# Mutating a minibinder against an Rrf2 family regulator

The target is a bacterial Rrf2 family transcriptional regulator.

Target sequence: MKLSTRSRYGTRAMLDLALNAESGPVRLKDLAQRQGVSVKYLEQIIPALKNGGFIRSIRGINGGYMLAKDMSKITLLEIILALEGPLAPVDCVDAPRLCPRSKACATHEVWRDVRAAIDGVLEAKTLAELAARHTQLNAKKKKA

Starting binder sequence: GVERIFRRMRRRGMSDEAVRYYRDLYRRMYRRYGPSDEAFAYQALRAIVDQFIRQYRRALAAQ

Predicted starting complex, target first:
Amino acid sequence: MKLSTRSRYGTRAMLDLALNAESGPVRLKDLAQRQGVSVKYLEQIIPALKNGGFIRSIRGINGGYMLAKDMSKITLLEIILALEGPLAPVDCVDAPRLCPRSKACATHEVWRDVRAAIDGVLEAKTLAELAARHTQLNAKKKKA
Amino acid sequence: GVERIFRRMRRRGMSDEAVRYYRDLYRRMYRRYGPSDEAFAYQALRAIVDQFIRQYRRALAAQ
Repeated sequence: MKLSTRSRYGTRAMLDLALNAESGPVRLKDLAQRQGVSVKYLEQIIPALKNGGFIRSIRGINGGYMLAKDMSKITLLEIILALEGPLAPVDCVDAPRLCPRSKACATHEVWRDVRAAIDGVLEAKTLAELAARHTQLNAKKKKA
Repeated sequence: GVERIFRRMRRRGMSDEAVRYYRDLYRRMYRRYGPSDEAFAYQALRAIVDQFIRQYRRALAAQ
């Protein structure tokens, strides 16, 4: 299993807002430009992030997007699950009826444990921690 | 409330084991946000369920 492009750019969009929306809403065009993706692509991601309650839109000529939650309380797991849904490596883990030949599957426990391990790593990371690490890494690059 | 979401997950084919897993996740989110921000934990859970339903529909269509 690998995380989709949607998850990669959705997470990067959340990080961008954490870094750039402090002084006011971020326009989607500016976010897209910084992240190197089309506005159209970000428009496909935004609804999931709004539905998860992570961002809110601000209307008007000076509008855009801002974080809707305290970034020290948002985990990467919540973001990824809102973008992808459950991260089970096979459908049988959460929905066994989708795999009719899995009724005596000894590997179910393995795939369940893989899902839990992935979730554990992502749950241990907050958006605030990621933003701080990003700033630290970019300070190192300027010194080099 | 939240038990309605779990009933919805079960109706859409999520196993009882998986429902327990996501109930435990919800409890962890709830503790992190605290009582004053419980709506955020609820909203995050709803988003997860919505994506599960999309995954489920997509998987059925592929069969």

None of these binders has been made or tested in a lab, so every structure and every effect on binding is a prediction.

1. What does Ile48Leu do in the binder's helix 3? Result: the mutant ranks far worse than its parent, the best design so far. Ile48 rests against target Leu81, whereas the leucine version cannot be placed on the target with confidence. The two side chains differ only in where they branch, which suggests that shape matters here as well as hydrophobicity.

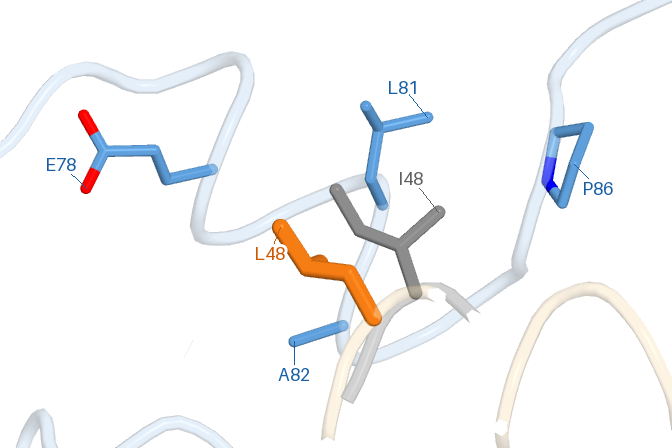
Ile48Leu overlaid on the parent's pose, with the old side chain in gray, the new one in orange, and target Glu78, Leu81, Ala82 and Pro86 in blue. In every panel, a dashed line is a polar contact in that particular model; some don't hold up in repeat predictions, and the text doesn't count them.

2. How does Phe52Ala fare, one turn further along helix 3? Result: it ranks better and becomes the parent. Phenylalanine touches target Pro86 and Ala95, while alanine keeps only Pro86. Binder Ile48 now also reaches target Glu78 and Ala82, and binder Arg32 gains a salt bridge with target Glu123, although binder Tyr22 loses its contacts. Removing the ring may let its neighbors settle closer.

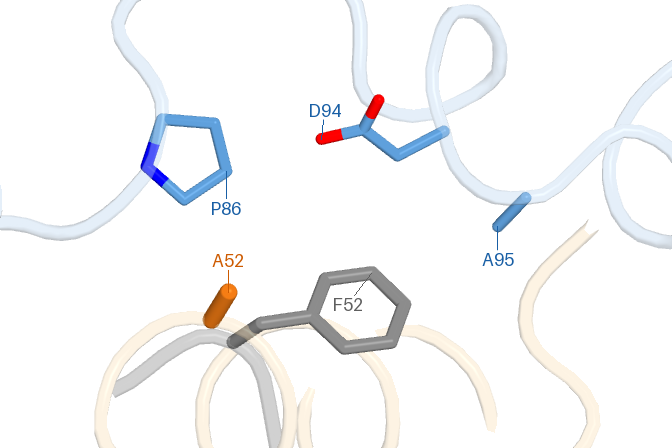
Phe52Ala beside target Pro86, Asp94 and Ala95.

3. What about Ala18Arg + Arg32Ser + Leu60Phe, spread over helices 2 and 3? Result: this combination ranks far worse. Position 18 trades packing against target Asp94 for a salt bridge with target Asp91, and position 60 loses its hold on target Leu98. Arg32 engages target Lys73, Thr75, Glu78 and Glu123, but serine only grazes Lys73. Those lost contacts are a plausible cause, though the mutations cannot be judged separately.

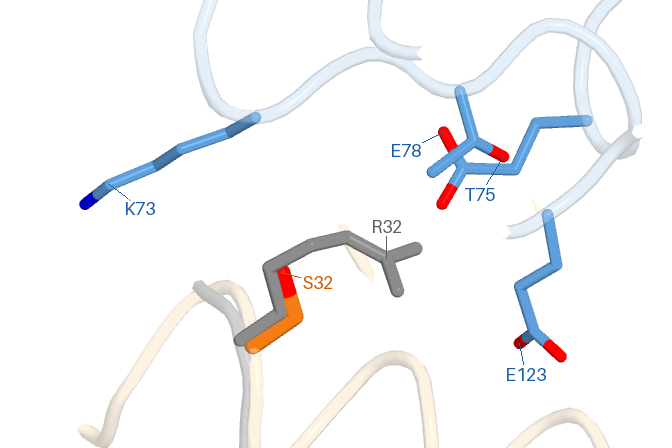
Arg32Ser with target Lys73, Thr75, Glu78 and Glu123.

4. What happens with Arg28Tyr + Ala47Ser, in helices 2 and 3 respectively? Result: the pair ranks far worse, and no reliable complex emerges. In the parent, Arg28 forms a salt bridge with target Glu123 and Ala47 sits against target Asn51. Tyrosine cannot supply the positive charge, and serine adds polarity at a small packing contact. Either could be responsible.

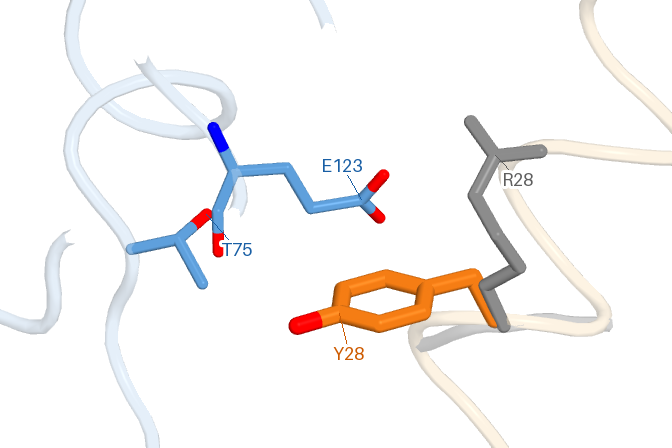
Arg28Tyr overlaid on the parent's pose near target Thr75 and Glu123.

5. How does helix 3 respond to Glu38Ala + Phe40Gly + Tyr56His? Result: the mutant ranks better, and all three mutations carry forward. Position 38 has no lasting target contact in either form. Gly40 gives up the ring's packing against target Lys69 but keeps the backbone hydrogen bond to it, and His56 touches target Ala95 as tyrosine does. Binder Tyr33 gains a hydrogen bond to that same lysine, perhaps because there is more room, but no single mutation can take the credit.

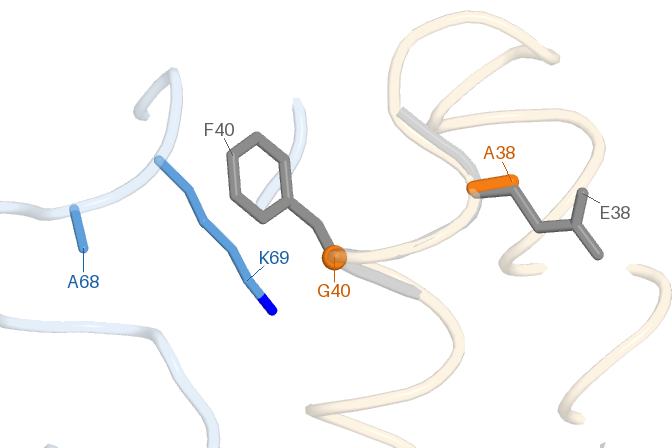
Phe40Gly + Glu38Ala with target Ala68 and Lys69.

6. Where does Arg28Gln + Tyr33Thr, both in helix 2, leave the design? Result: it ranks far worse than the parent. Gln28 only brushes target Glu123, with the salt bridge gone. Tyr33 hydrogen bonds to target Lys69, Lys73 and Glu78, whereas the short threonine hardly reaches Lys73. Binder Arg32 also loses its bond to the Lys73 backbone, so this end of the helix appears to loosen.

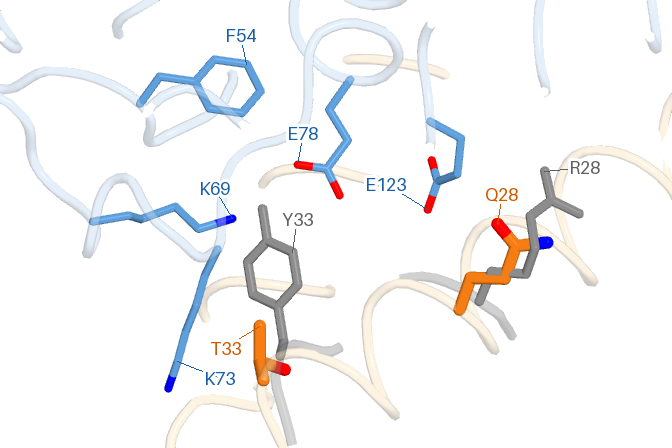
Tyr33Thr + Arg28Gln with target Phe54, Lys69, Lys73, Glu78 and Glu123.

7. What does Tyr33Arg do on its own? Result: arginine ranks worse. It makes a salt bridge with target Glu78 but gives up the tyrosine's packing and its bonds to target Lys69 and Lys73. Next door, binder Arg32 loses its salt bridge with target Glu123. A complementary charge seems a poor exchange for a ring that both packs and hydrogen bonds.

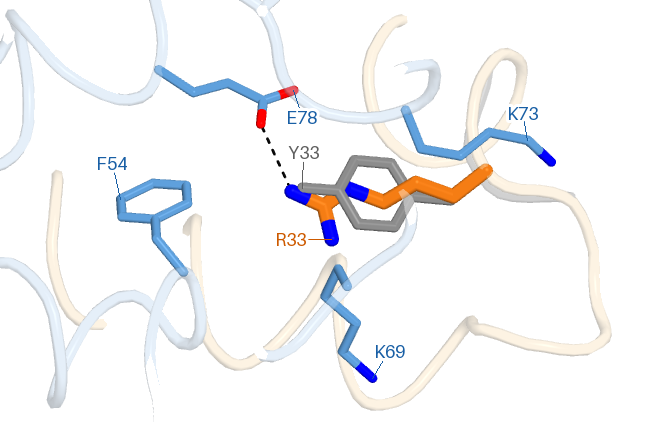
Tyr33Arg among target Phe54, Lys69, Lys73 and Glu78.

8. What comes of Tyr21Arg + Ala44His, in helices 2 and 3? Result: the mutant ranks worse. Tyr21 lies against target Arg115 and hydrogen bonds to target Asp119. Arginine drops that bond for a salt bridge with target Asp94 and brings its positive charge close to Arg115. His44 keeps alanine's contact with target Phe54 and adds target Gly53 and Lys69. Repulsion at position 21 may outweigh the additions, though the histidine could carry its own cost.

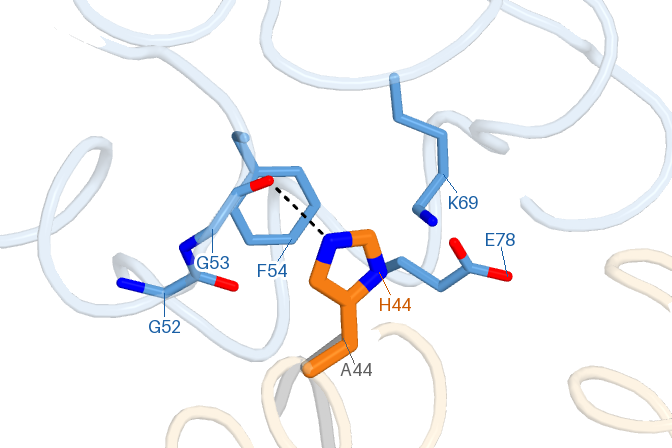
Ala44His with target Gly52, Gly53, Phe54, Lys69 and Glu78.

9. What is the effect of Arg20Glu, a charge reversal in helix 2? Result: the ranking is essentially unchanged, and the parent stays. Neither side chain makes a steady contact with the target, which probably explains why so different a residue is tolerated.

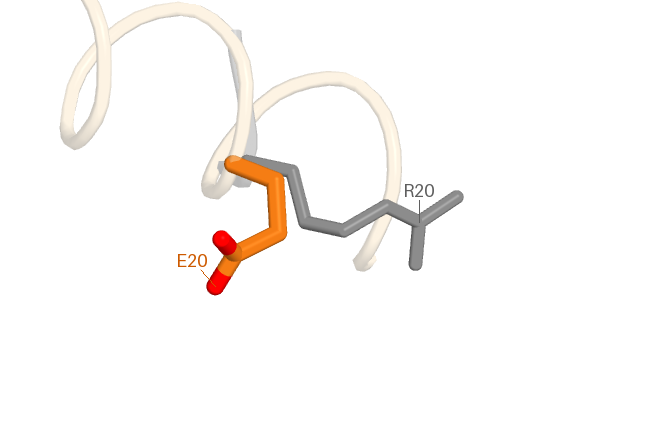
Arg20Glu on the binder, with no target residue near enough to draw.

10. How does Leu25Tyr + Arg46Lys, in helices 2 and 3, compare? Result: it ranks worse. Tyr25 packs against target Leu77 and Leu81, which leucine only skims, while position 46 stays out of steady contact. The binder shifts, however: its Glu17 swaps target Arg112 for Arg115, and its Ala44 leaves target Phe54. The larger ring may win local packing at the expense of the overall fit.

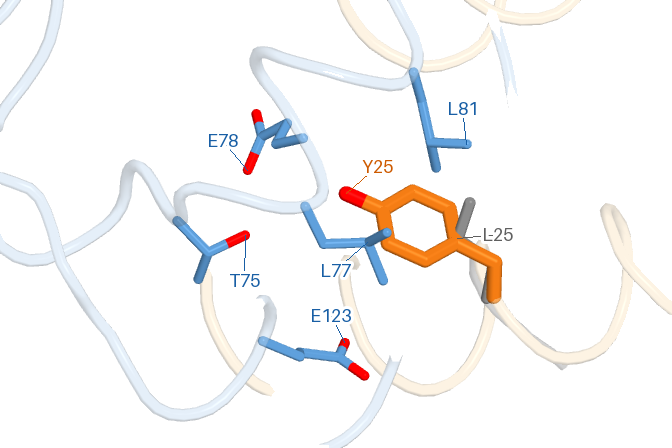
Leu25Tyr with target Thr75, Leu77, Glu78, Leu81 and Glu123.

11. What about Met29Ile + Leu60Glu, in helix 2 and near the end of helix 3? Result: this pair ranks better and gives the new parent. Ile29 leans on target Glu78, as methionine does. Leu60 has no steady partner by this stage, whereas Glu60 forms a salt bridge with target Arg97. Target Lys69 also exchanges hydrogen bonds with binder Tyr33 and Gly40 for a salt bridge with binder Asp37. The new charge pairs may explain the gain, but neither mutation is tried alone.

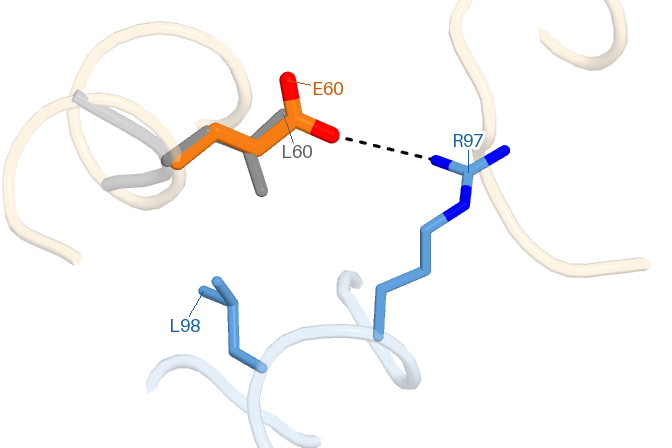
Leu60Glu beside target Arg97 and Leu98.

12. What does Arg28Ala + Ile29Tyr + Tyr33Asp do to helix 2? Result: the mutant ranks far worse, with no dependable placement on the target. The parent's residues here contact target Glu123, Glu78, Lys69 and Lys73. Removing a positive charge and adding a negative one near those glutamates is likely unfavorable, and a bulky Tyr29 may crowd the site.

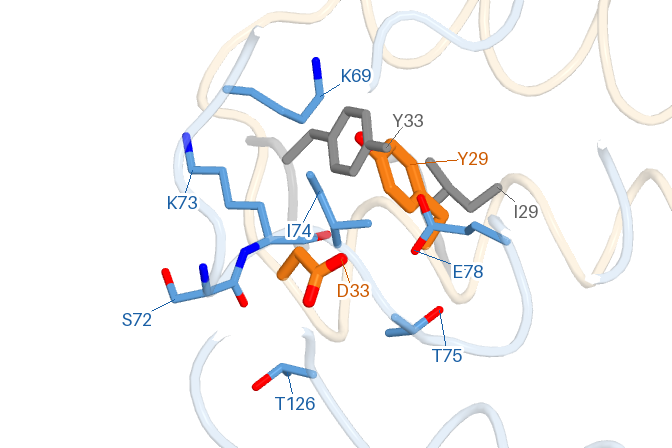
Tyr33Asp + Ile29Tyr overlaid on the parent's pose near target Lys69, Lys73, Thr75 and Glu78.

13. How does Gln55Leu + Gln63Leu fare, in helix 3 and the binder's tail? Result: the leucines rank worse. Position 55 still touches target Pro86 and position 63 still touches target Leu98, while binder Gln51 loses its packing against target Ala82. So small a change in contacts does not clearly explain the drop.

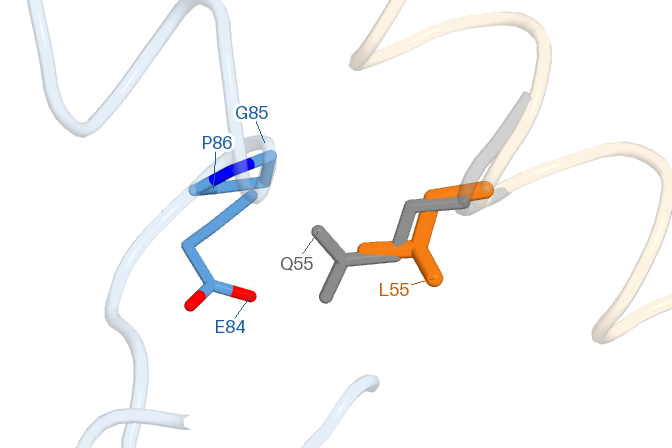
Gln55Leu with target Glu84, Gly85 and Pro86.

14. What follows from Gly40Asn + Ile48Val in helix 3? Result: the design ranks far worse, and its position on the target becomes uncertain. In the parent, Gly40 only just meets target Lys69, while Ile48 fits against target Glu78, Leu81 and Ala82. Valine keeps isoleucine's branching but is one carbon smaller. Together with Ile48Leu, this suggests a strict shape requirement, although Asn40 may contribute.

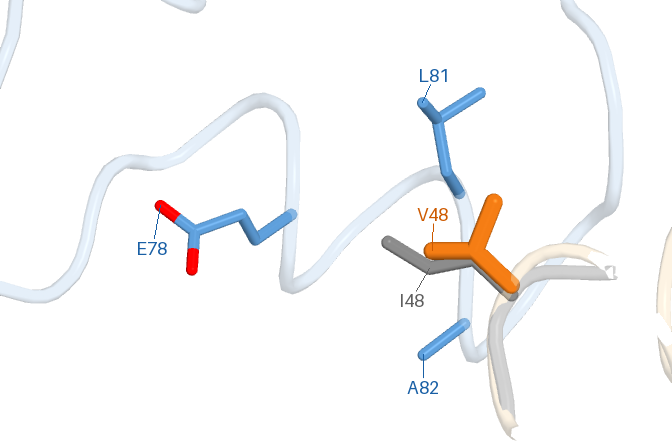
Ile48Val overlaid on the parent's pose near target Glu78, Leu81 and Ala82.

15. And Ala18Asp + Ala59Tyr, in helices 2 and 3? Result: this mutant ranks far worse and yields no trustworthy complex. Ala18 sits against target Asp94, so an aspartate there would be expected to meet a like charge. Ala59 lightly touches target Asp91 and Leu98, where a tyrosine might not fit. Both explanations rest on the parent's structure alone.

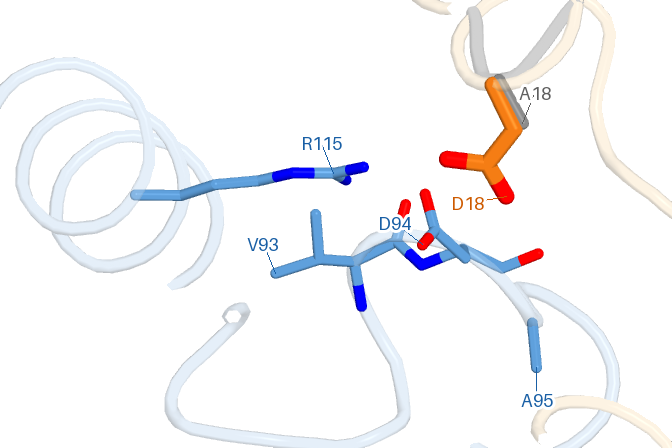
Ala18Asp overlaid on the parent's pose near target Val93, Asp94, Ala95 and Arg115.

16. How does Tyr33Gln compare in helix 2? Result: glutamine ranks worse. It still packs against target Lys69 and hydrogen bonds to target Lys73, but it lacks the tyrosine's packing and hydrogen bond with target Glu78. Binder Asp37 also loses its salt bridge to that Lys69. Like arginine, glutamine appears to do only part of the tyrosine's job.

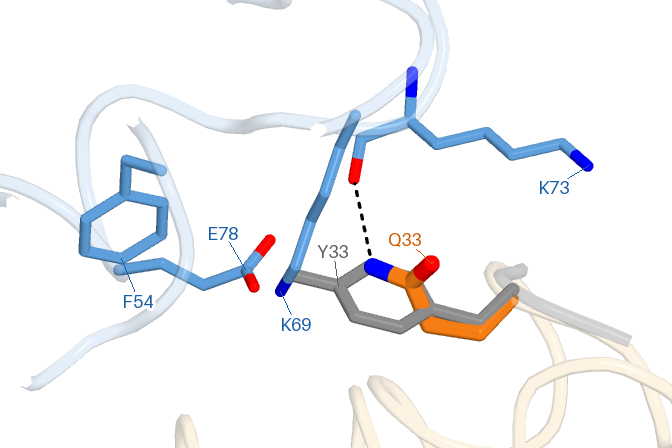
Tyr33Gln among target Phe54, Lys69, Lys73 and Glu78.

17. What happens when Ala47Ile enlarges a side chain in helix 3? Result: it ranks worse than the parent. Alanine touches only target Asn51, while isoleucine also reaches target Ala48, Gly52 and Ala82. One turn away, binder Gln43 loses its bond to the target's Asn51 backbone and its packing against target Gly53. The added bulk may displace a more useful neighbor.

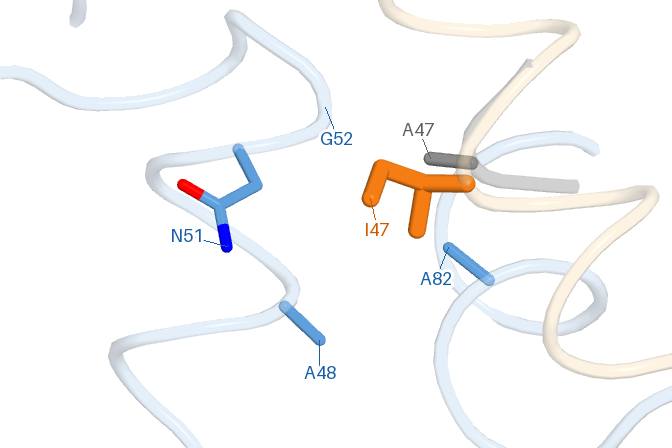
Ala47Ile with target Ala48, Asn51, Gly52 and Ala82.

18. What does Glu17Trp do near the start of helix 2? Result: tryptophan ranks far worse. Glutamate hydrogen bonds to target His108 and forms a salt bridge with target Arg112. The large ring instead lies against target Val93, Arg112 and Arg115. With only one mutation involved, this is good evidence that the basic patch prefers a complementary charge to extra packing.

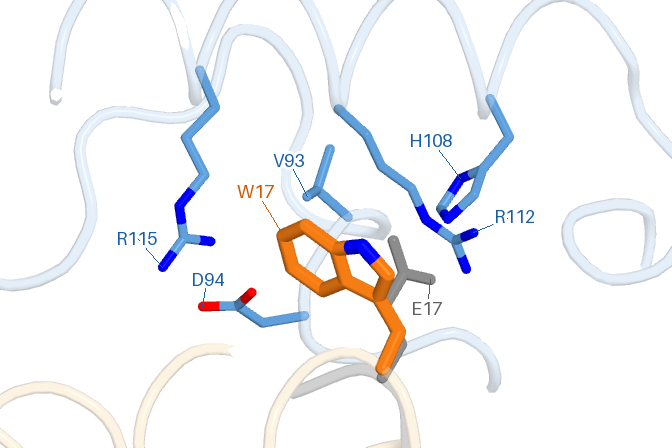
Glu17Trp with target Val93, Asp94, His108, Arg112 and Arg115.

19. What about Ser15Ala + Ile29Ser, in the loop before helix 2 and in the helix itself? Result: the pair ranks far worse, without a convincing bound arrangement. In the parent, Ser15 touches target Pro96 and Ile29 packs against target Glu78. Serine offers less packing surface at 29 than either methionine or isoleucine, and losing the hydroxyl at 15 might unsettle the start of the helix. The two effects cannot be separated.

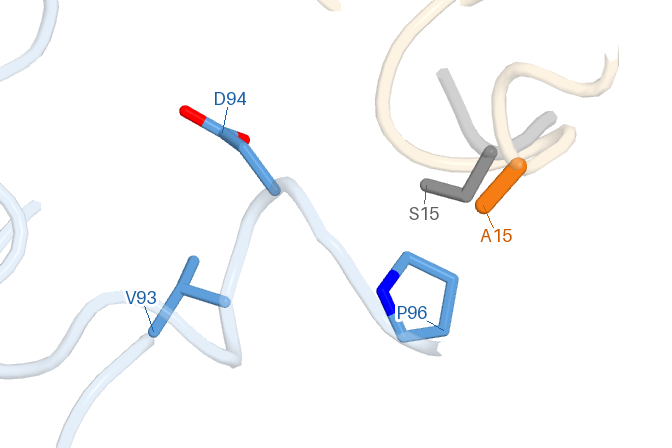
Ser15Ala overlaid on the parent's pose near target Val93, Asp94 and Pro96.

The best design overall is mutant 11, which carries Met29Ile + Glu38Ala + Phe40Gly + Phe52Ala + Tyr56His + Leu60Glu. It ranks far better than the start, and its interface is predicted with confidence.

Final sequence: GVERIFRRMRRRGMSDEAVRYYRDLYRRIYRRYGPSDAAGAYQALRAIVDQAIRQHRRAEAAQ

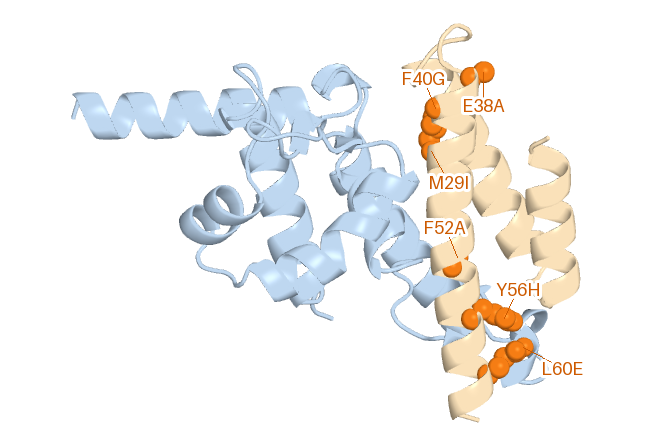
The final complex, with the target in pale blue, the binder in pale orange and the side chains that differ from the start as orange spheres.

What does this target want from a binder? Along helix 2, the predictions favor matched charges and tyrosines that both pack and hydrogen bond. Binder Glu17 meets target His108 and Arg112, while binder Arg28 and Arg32 pair with target Glu123 and Glu78. Binder Tyr21 lies along target Arg115 and Asp119, and binder Tyr33 spans target Lys69, Lys73 and Glu78. Single mutations support Glu17 and Tyr33, while the evidence for the others comes from combinations.

On helix 3, the predictions favor isoleucine at binder position 48, against target Glu78, Leu81 and Ala82, with small alanines at binder positions 47 and 52. Less certainly, they favor binder Ala18, a hydrophobic residue at 29, glycine at 40, and an acid at 60 facing target Arg97.

They argue against reshaping binder Ile48, replacing binder Tyr33, trading away the salt bridges of helix 2, or putting like charges beside target Asp94 and Arg115. Extra bulk also deserves caution: larger side chains at binder positions 17, 25, 44 and 47 all add local packing, yet every mutant carrying one ranks below its parent.